Substitutions in a minibinder against an anti-sigma regulatory factor

The target was the anti-sigma regulatory factor (Ser/Thr protein kinase) from Streptosporangium.

Target sequence: MEEALKAIAVLTEYRYTMDPGFCVLGEKWIPRATKNVASARRFVRDLAADWNTAEDTQEIAELLTSELVTNAIAYGAADIPATSTIRITVGRDGEMMTVDVYDSCTAIPRLRRATHMEISGRGLPIVKDLSHNWGWTLNPYGKSVWFQLVAWP

Starting binder sequence: QIVDPEKYYKVIFPLPGKDPEAGVIIYIPKFEGKSEKDKKRIAKLLKQIKKAVKKEDFEKAFELYEKIK

Modelled complex:
Amino acid sequence: MEEALKAIAVLTEYRYTMDPGFCVLGEKWIPRATKNVASARRFVRDLAADWNTAEDTQEIAELLTSELVTNAIAYGAADIPATSTIRITVGRDGEMMTVDVYDSCTAIPRLRRATHMEISGRGLPIVKDLSHNWGWTLNPYGKSVWFQLVAWP
Amino acid sequence: QIVDPEKYYKVIFPLPGKDPEAGVIIYIPKFEGKSEKDKKRIAKLLKQIKKAVKKEDFEKAFELYEKIK
């Protein structure tokens, strides 16, 4: 037990919940349907342009947002109502732009409706390749997938 | 929904080759009032999640997290 608590304490020491420089540039909710991916792309593209991000950031952010939103729609549990929404948050912390795609669905991903796009995480490899950082956040209320770009070097 | 820092630990499992601040972030309930048996069960699950994330087996990581919350 003590070693397990020490392992948790070590992981918690790497935890930084304080992001005093983090600023939300915009948030958008979209219905969970593939027809709304274009709206998400436009939202992120326009924010990147409005905030004078570095060369290629607008195009990369748009591409990666499309991958994340498509993933969120495909991995949504079958028992989630068609009226559910996905939240897209764009933030800045210093040099970093973060795009976070949040889904309040807590259903277990193993009950999957679409298999080919997500079988190997093929949409996610381009996120891994083109982002500075990326990852997942899991909490009791839902989950998000996010990426970071160096948008203001 | 904002996660209450008084009720949850934030745990970060870094992805290979990325910053330690990045990767799979989970929120687990603090151990107040949990038995030693429950603490040991959660610690074992956390070690399994760490292994799954290191292999980028996110479905397994999510499945294991569901057993904690």
């Amino acid at each position: 037990m003590e070693e397990a608590l020490k392992a948790i304490a070590v992981l918690t020491e790497y935890r930084y919940t304080m992001d005093p420089g983090f600023c939300v540039l915009g948030e958008k909710w979209i219905p969970r349907a593939t027809k709304n991916v274009a709206s998400a792309r436009r939202f992120v593209r326009d924010l990147a342009a409005d905030w004078n991000t570095a060369e290629d950031t607008q195009e990369i952010a748009e591409l990666l947002t499309s991958e994340l939103v498509t993933n969120a729609i495909a991995y949504g549990a079958a028992d989630i109502p068609a009226t559910s929404t996905i939240r897209i948050t764009v933030g800045r912390d210093g040099e970093m732009m973060t795009v976070d795609v949040y889904d309040s669905c807590t259903a277990i991903p193993r009950l999957r409706r679409a298999t080919h796009m997500e079988i190997s995480g093929r949409g996610l490899p381009i996120v891994k390749d083109l982002s500075h950082n990326w990852g997942w956040t899991l909490n009791p209320y839902g989950k998000s997938v996010w990426f970071q770009l160096v948008a203001w070097p | 929904q904002i996660v209450d820092p008084e009720k949850y630990y934030k745990v970060i499992f870094p992805l290979p080759g990325k910053d330690p601040e990045a990767g799979v972030i989970i929120y687990i309930p603090k151990f107040e009032g949990k038995s030693e048996k429950d603490k040991k069960r959660i610690a074992k699950l956390l070690k399994q999640i760490k292994k799954a994330v290191k292999k980028e087996d996110f479905e397994k990581a999510f499945e294991l997290y569901e057993k904690i919350k």

All structures and outcomes described here were predicted by computation, and none was measured.

The first mutant carried Phe62Asp and Glu63Arg in the binder's second helix. Phe62 had rested against target Pro109, Trp136 and Leu138, while Glu63 had no lasting partner. The mutant ranked lower than the start, which remained the running best. The binder shifted, and Asp62 formed a salt bridge with target Lys143, probably a poor exchange for covering a hydrophobic patch.

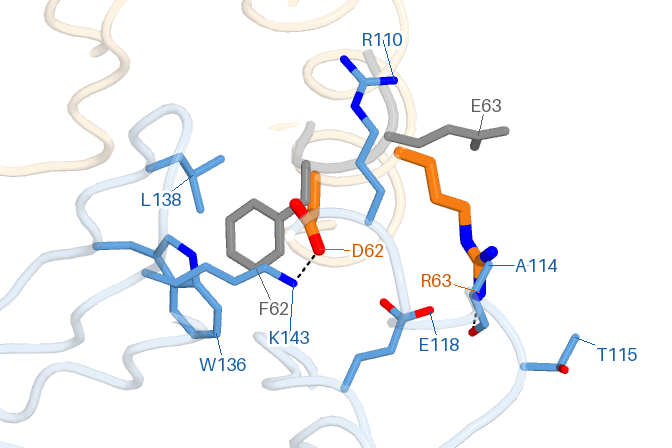
Phe62Asp and Glu63Arg near target Trp136, Leu138 and Lys143, with old side chains gray, new ones orange and target residues blue. The close-ups each come from a single predicted structure, whose polar contacts are dashed; the description keeps to bonds found in a majority of the models.

Next came Ile26Leu in the second strand and Lys40Tyr in the first helix, at positions touching target Leu138 and Met1, respectively. The pair was predicted to be harmless but offered no gain and was dropped. Both new residues kept the old partners, suggesting some tolerance for shape.

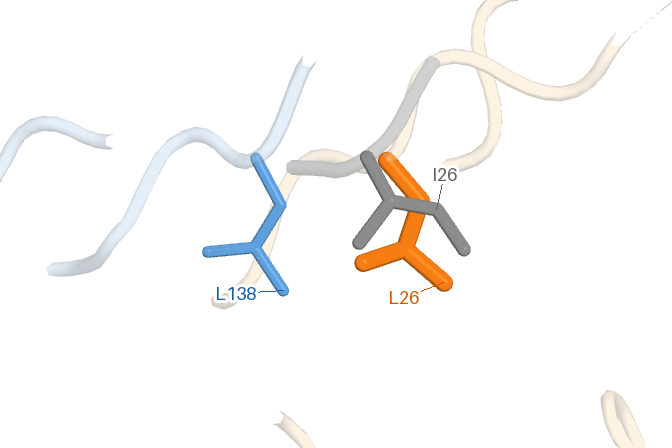
Ile26Leu beside target Leu138.

Ile26Leu returned with Phe58Tyr and Glu63Asp. Phe58, in the second helix, had lain against target Trp134 and Trp136. Predicted binding was weaker. Tyr58 touched target Leu124 and Trp134 but lost Trp136, so its added hydroxyl may have suited this nonpolar site poorly.

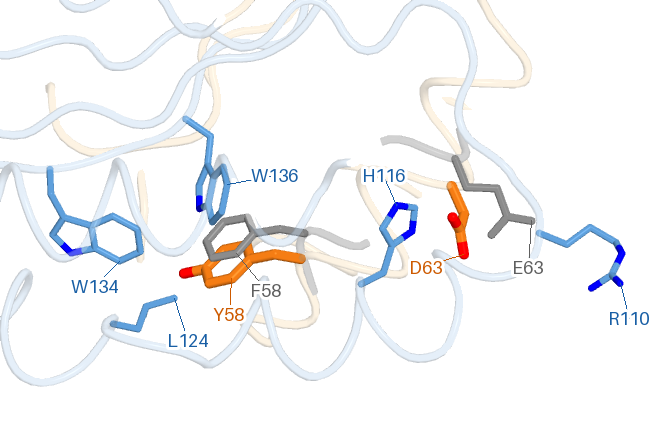
Phe58Tyr and Glu63Asp with target Leu124, Trp134 and Trp136.

Further along that helix, Tyr65Arg and Glu66Ala replaced a ring contacting target Leu138 and Asn139 and an acid grazing Thr106. This mutant was inferior by the score. Arg65 retained only Leu138 and Ala66 had no stable contact, so reduced packing was a plausible cause.

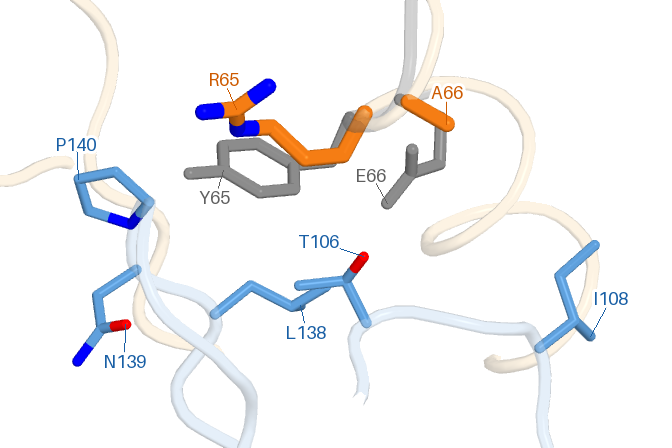
Tyr65Arg and Glu66Ala near target Thr106, Leu138 and Asn139.

Ile26Thr and Phe58His put more polar residues where the binder had met target Leu138, Trp134 and Trp136. The modelled interaction got weaker. All those contacts survived, and His58 added a hydrogen bond to Trp136, which apparently could not make up for the smaller hydrophobic surface.

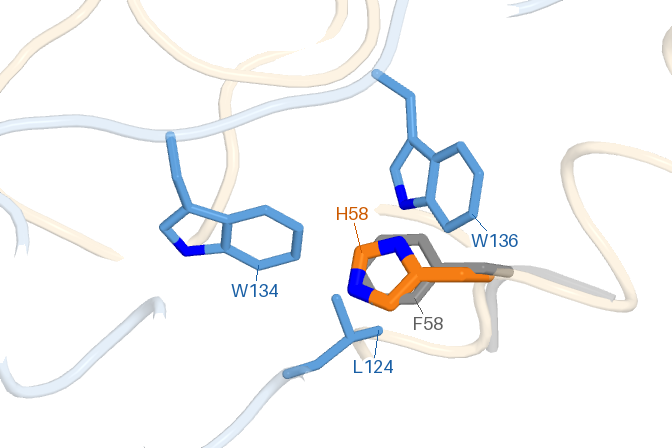
Phe58His beside target Trp134 and Trp136.

Leu15Lys, at a loop position touching target Trp134, was combined with Glu63His and Tyr65Glu, the latter replacing the ring on target Leu138 and Asn139. The mutant ranked far lower. It could not be placed reliably on the target, leaving its contacts unknown, though charges at two packing positions were likely costly.

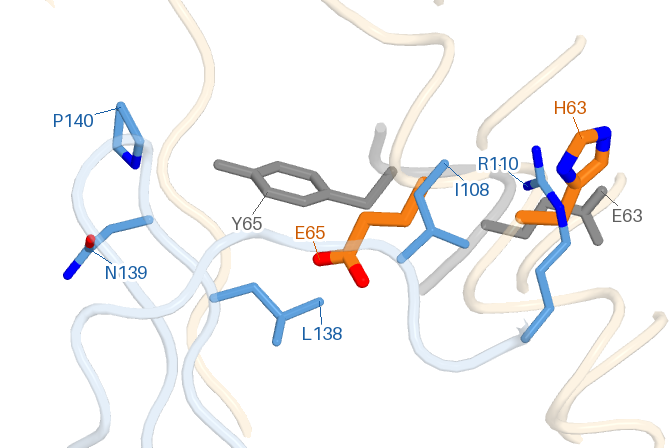
Tyr65Glu and Glu63His, overlaid on the earlier design's pose, near target Ile108, Leu138 and Asn139.

Lys10Tyr and Ile12Val in the first strand came with Lys69Met at the binder's end. Lys10 had contacted target Arg15, Ile12 had brushed target Leu11, Tyr14 and Arg15, and Lys69 had skimmed target Thr106, Asn139 and Pro140. The set was predicted to be harmful. Tyr10 kept Arg15, Met69 lay on Pro140 and Val12 lost touch, small differences that did not clearly explain the result.

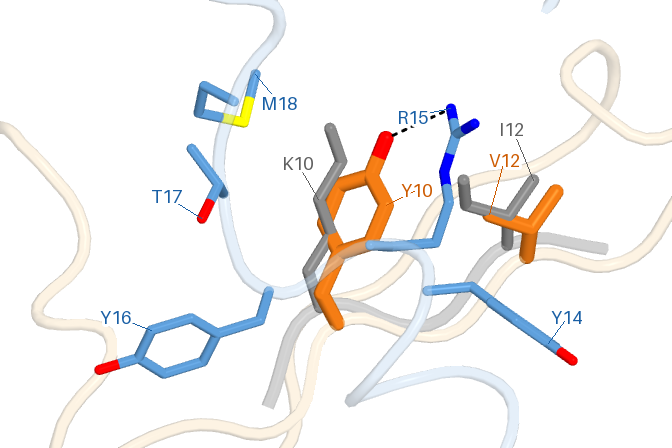
Lys10Tyr and Ile12Val near target Tyr14 and Arg15.

Ile2Met and Ala22His altered two loops. Ile2 had grazed target Tyr141, and Ala22 had sat against target Asn133 and Trp146. Predicted binding was about the same, and neither was kept. His22 added a hydrogen bond to target Gln148, but the binder moved and its Leu46 left target Ile8, so gains and losses may have cancelled.

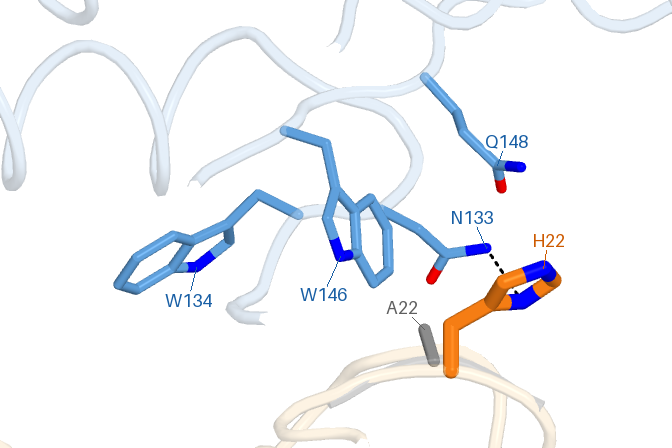
Ala22His with target Asn133, Trp146 and Gln148.

Val24Tyr and Ile25His fell in the second strand. Val24 had touched target Trp136, while Ile25 had touched target Thr137 and made backbone hydrogen bonds with Trp136 and Leu138. The mutant ranked lower. Those bonds persisted in a shifted pose, with Tyr24 also reaching target Leu138 and His25 reaching target Trp146. Perhaps losing β-branched residues, which favor strands, outweighed the extra contacts.

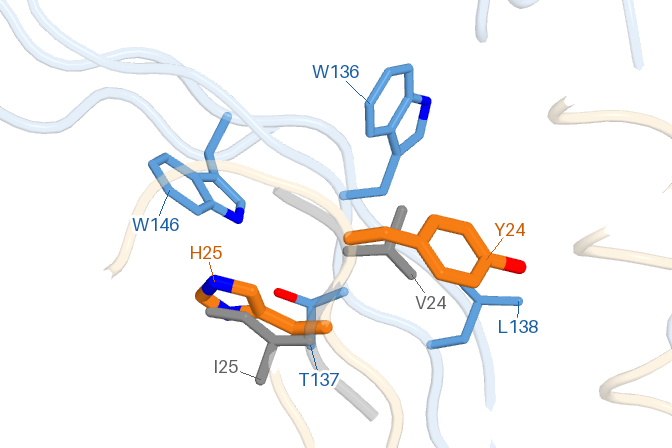
Val24Tyr and Ile25His against target Trp136, Thr137, Leu138 and Trp146.

Gln1Phe changed the terminal residue lying on target Tyr141, and Tyr65Met replaced the ring on target Leu138 and Asn139. Predicted binding was far weaker, with no trustworthy pose to inspect. Every mutant lacking Tyr65 had lost ground, which suggested that the ring mattered, although it was never changed alone.

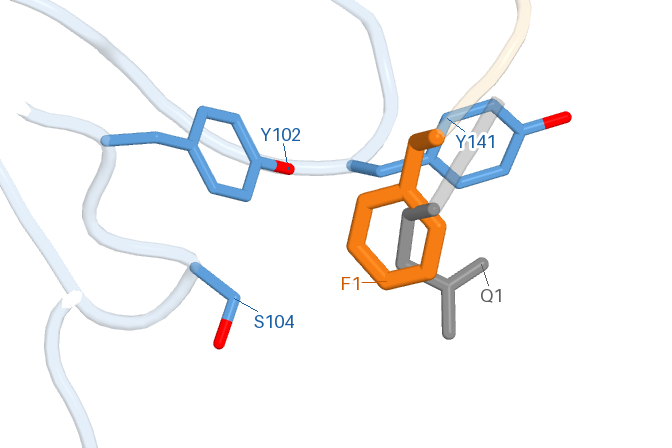
Gln1Phe with target Tyr102, Ser104 and Tyr141.

Ile12Phe, Lys18Asp and Ala43Leu were then made, still on the starting design. Ile12 had only glancing contacts, the loop residue Lys18 had hydrogen-bonded to the backbone of target Ser131 and His132, and Ala43 in the first helix had touched target Ala4. The mutant ranked higher and became the running best. In a shifted pose, Leu43 reached target Ala4, Leu5 and Ile8, while Asp18 had no lasting partner. Binder Phe12 and Lys10 gained backbone hydrogen bonds with target Val10 and Thr12, respectively. New strand pairing and fuller helix packing could both have contributed.

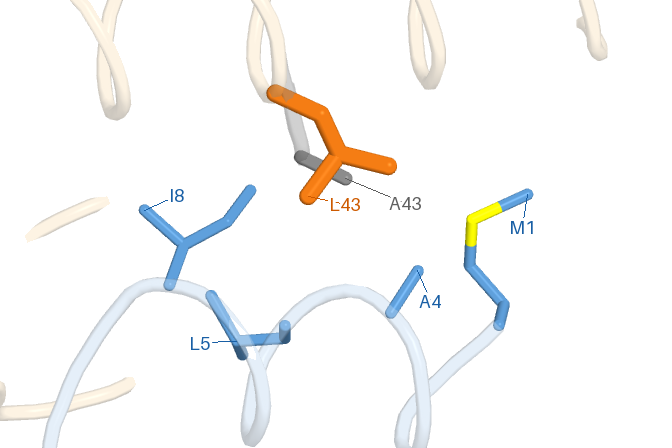
Ala43Leu facing target Ala4, Leu5 and Ile8.

On this background, Asp19Gly and Glu63Ala removed a loop acid that had brushed target His132 and Asn133 and a helix acid without a partner. The modelled interaction got stronger, and both were carried forward. Gly19 made no stable contact, while Ala63 settled against target Ile108. That nonpolar contact, a freer loop or reduced negative charge might have been responsible.

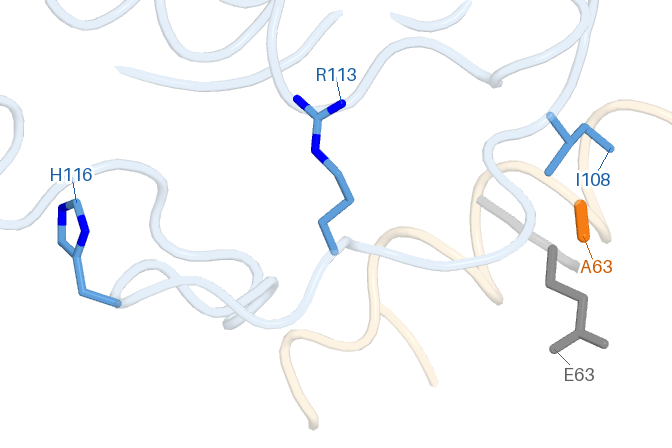
Glu63Ala near target Ile108, Arg113 and His116.

Glu21Asp shortened a loop residue that had lightly touched target Asn133. The ranking hardly moved, so Glu21 stayed. Asp21 formed a salt bridge with target Arg15, but such pairs often repay little more than the cost of shedding water.

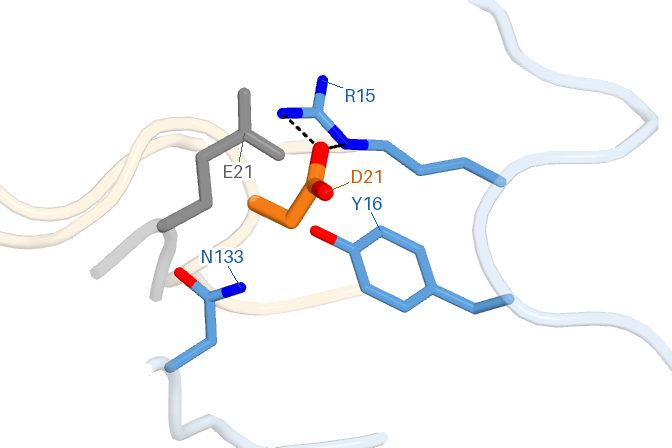
Glu21Asp near target Arg15 and Asn133, with the old binder overlaid on the new pose.

Phe58Tyr reappeared alongside Glu59Lys. Here Phe58 had rested on target Trp136, and Glu59 had skimmed target Ile108, Pro109, Leu111 and Arg112. The mutant was far inferior by the score. Tyr58 contacted Ile108 and Trp136, while Lys59 held nothing steadily. The hydroxyl was again a suspect, as was a positive charge near Arg112.

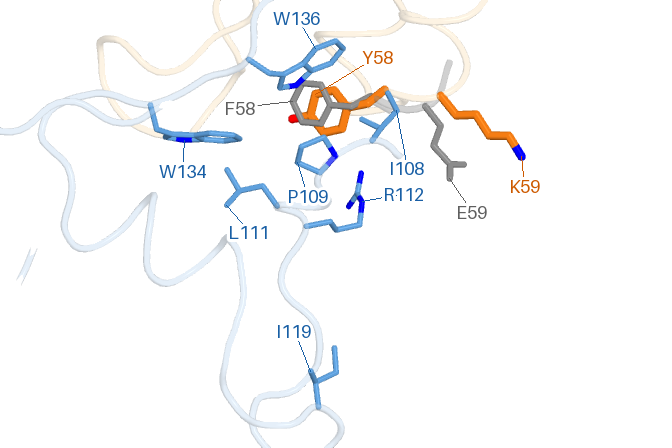
Phe58Tyr and Glu59Lys with target Ile108, Arg112 and Trp136.

Tyr8Gln and Glu66Ser replaced a first-strand ring on target Pro140 and a helix residue that by then lay against target Ile108. The modelled interaction got much weaker. Gln8 still met Pro140, but Ser66 lost its contact and binder Val3 left target Tyr141. Aromatic rings stack well on proline, so glutamine may have been a poor stand-in.

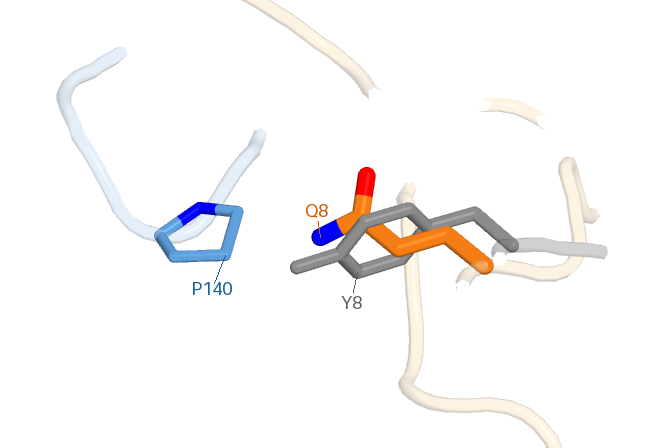
Tyr8Gln beside target Pro140.

Pro20Asn changed a loop residue grazing target Asn133, and Leu43Ala removed the leucine on target Ala4, Leu5 and Ile8. Together they were predicted to be harmful. Asn20 only brushed target His132, and Ala43 had no lasting contact. This supported a role for Leu43, though losing proline's rigidity could also have mattered.

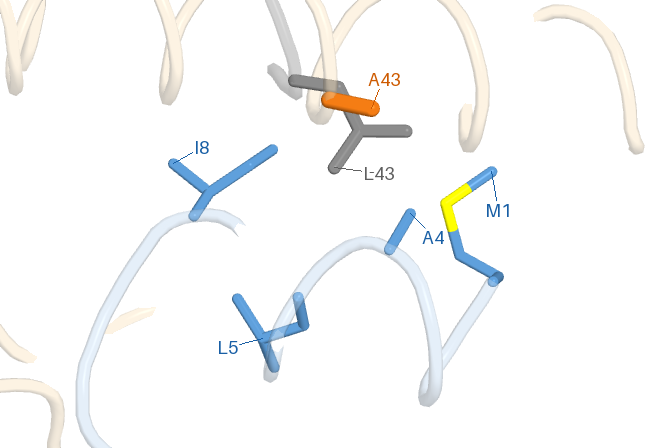
Leu43Ala facing target Ala4, Leu5 and Ile8.

Ala22Ser came alone, at a loop residue that now touched target Trp134 and hydrogen-bonded through its backbone to target Asn133. The mutant was superior by the score and became the running best. Ser22 stayed against Trp134 and hydrogen-bonded to its backbone, while binder Glu21 gained packing with target Tyr14 and Asn133. The small hydroxyl probably helped seat the loop.

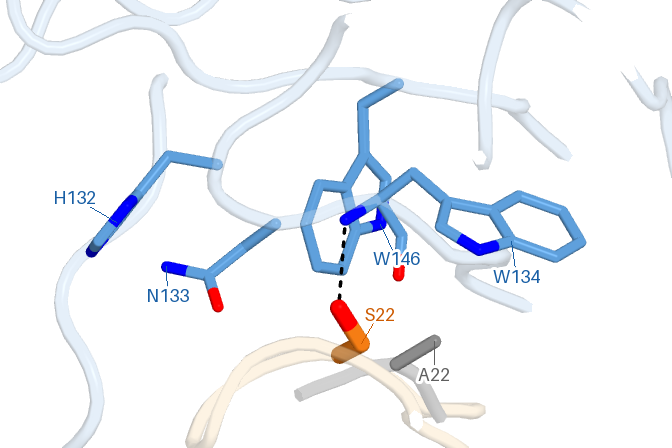
Ala22Ser with target Asn133 and Trp134.

Asp18Glu lengthened a loop acid that had come to form a salt bridge with target Lys128. Predicted binding was essentially unchanged, and Asp18 was retained. Glu18 lay along Lys128 and hydrogen-bonded to target Trp134, perhaps offsetting contacts lost by the binder's first strand.

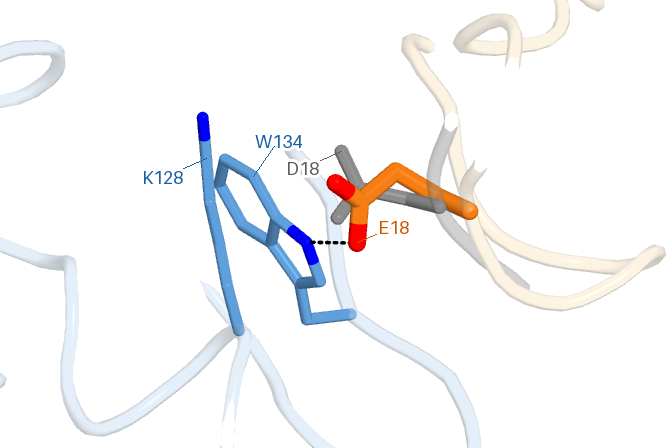
Asp18Glu near target Lys128 and Trp134.

Glu21Arg was paired with Lys39Tyr in the first helix. Glu21 had engaged target Tyr14, Tyr16 and Asn133, and Lys39 had touched target Met1. The mutant ranked about level and was set aside. Arg21 formed a salt bridge with target Asp93, and Tyr39 met target Glu3, Ala4 and Ala7. However, the pose shifted and binder Lys10 lost its backbone bond to target Thr12, suggesting another even trade.

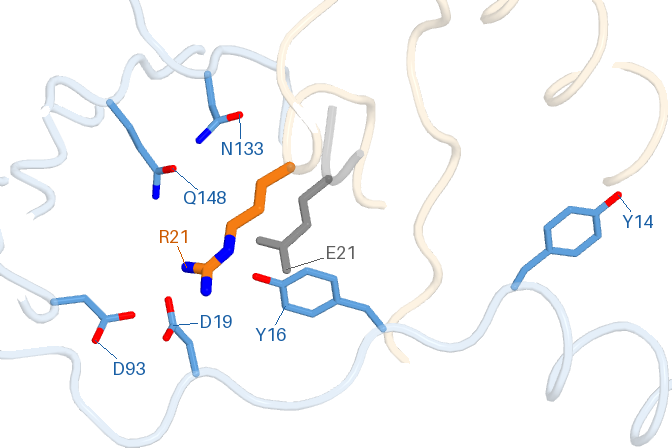
Glu21Arg with target Tyr14, Asp93 and Asn133.

The overall best design carried Ile12Phe, Lys18Asp, Asp19Gly, Ala22Ser, Ala43Leu and Glu63Ala. It ranked far higher than the start, and its interface was predicted with confidence.

Final binder sequence: QIVDPEKYYKVFFPLPGDGPESGVIIYIPKFEGKSEKDKKRILKLLKQIKKAVKKEDFEKAFALYEKIK

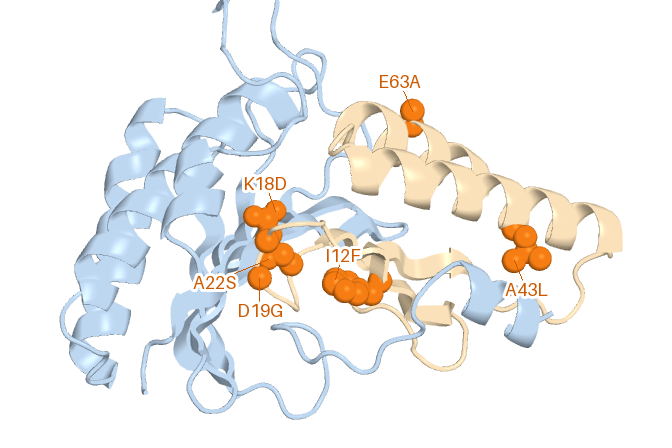
The whole final complex, with the target pale blue, the binder pale orange and side chains that differ from the start as orange spheres.

The predictions favored a binder that paired its backbone with two stretches of the target: binder Gly23, Ile25 and Tyr27 along target Trp134 to Leu138, and binder Lys10 and Phe12 with target Thr12 and Val10. Around these they favored β-branched hydrophobic residues at binder positions 24 and 25, a nonpolar residue at 26, and the rings of Phe58, Phe62 and Tyr65 over the target's Trp134, Trp136 and Leu138 patch. Binder Tyr8 on target Pro140, Leu43 on the target's N-terminal helix and Ala63 on target Ile108 also appeared useful, although only the gain from the small, hydrogen-bonding Ser22 was isolated.

The predictions argued against charged or more polar replacements at the hydrophobic positions, even tyrosine at binder position 58, and gave little reward for new salt bridges from position 21.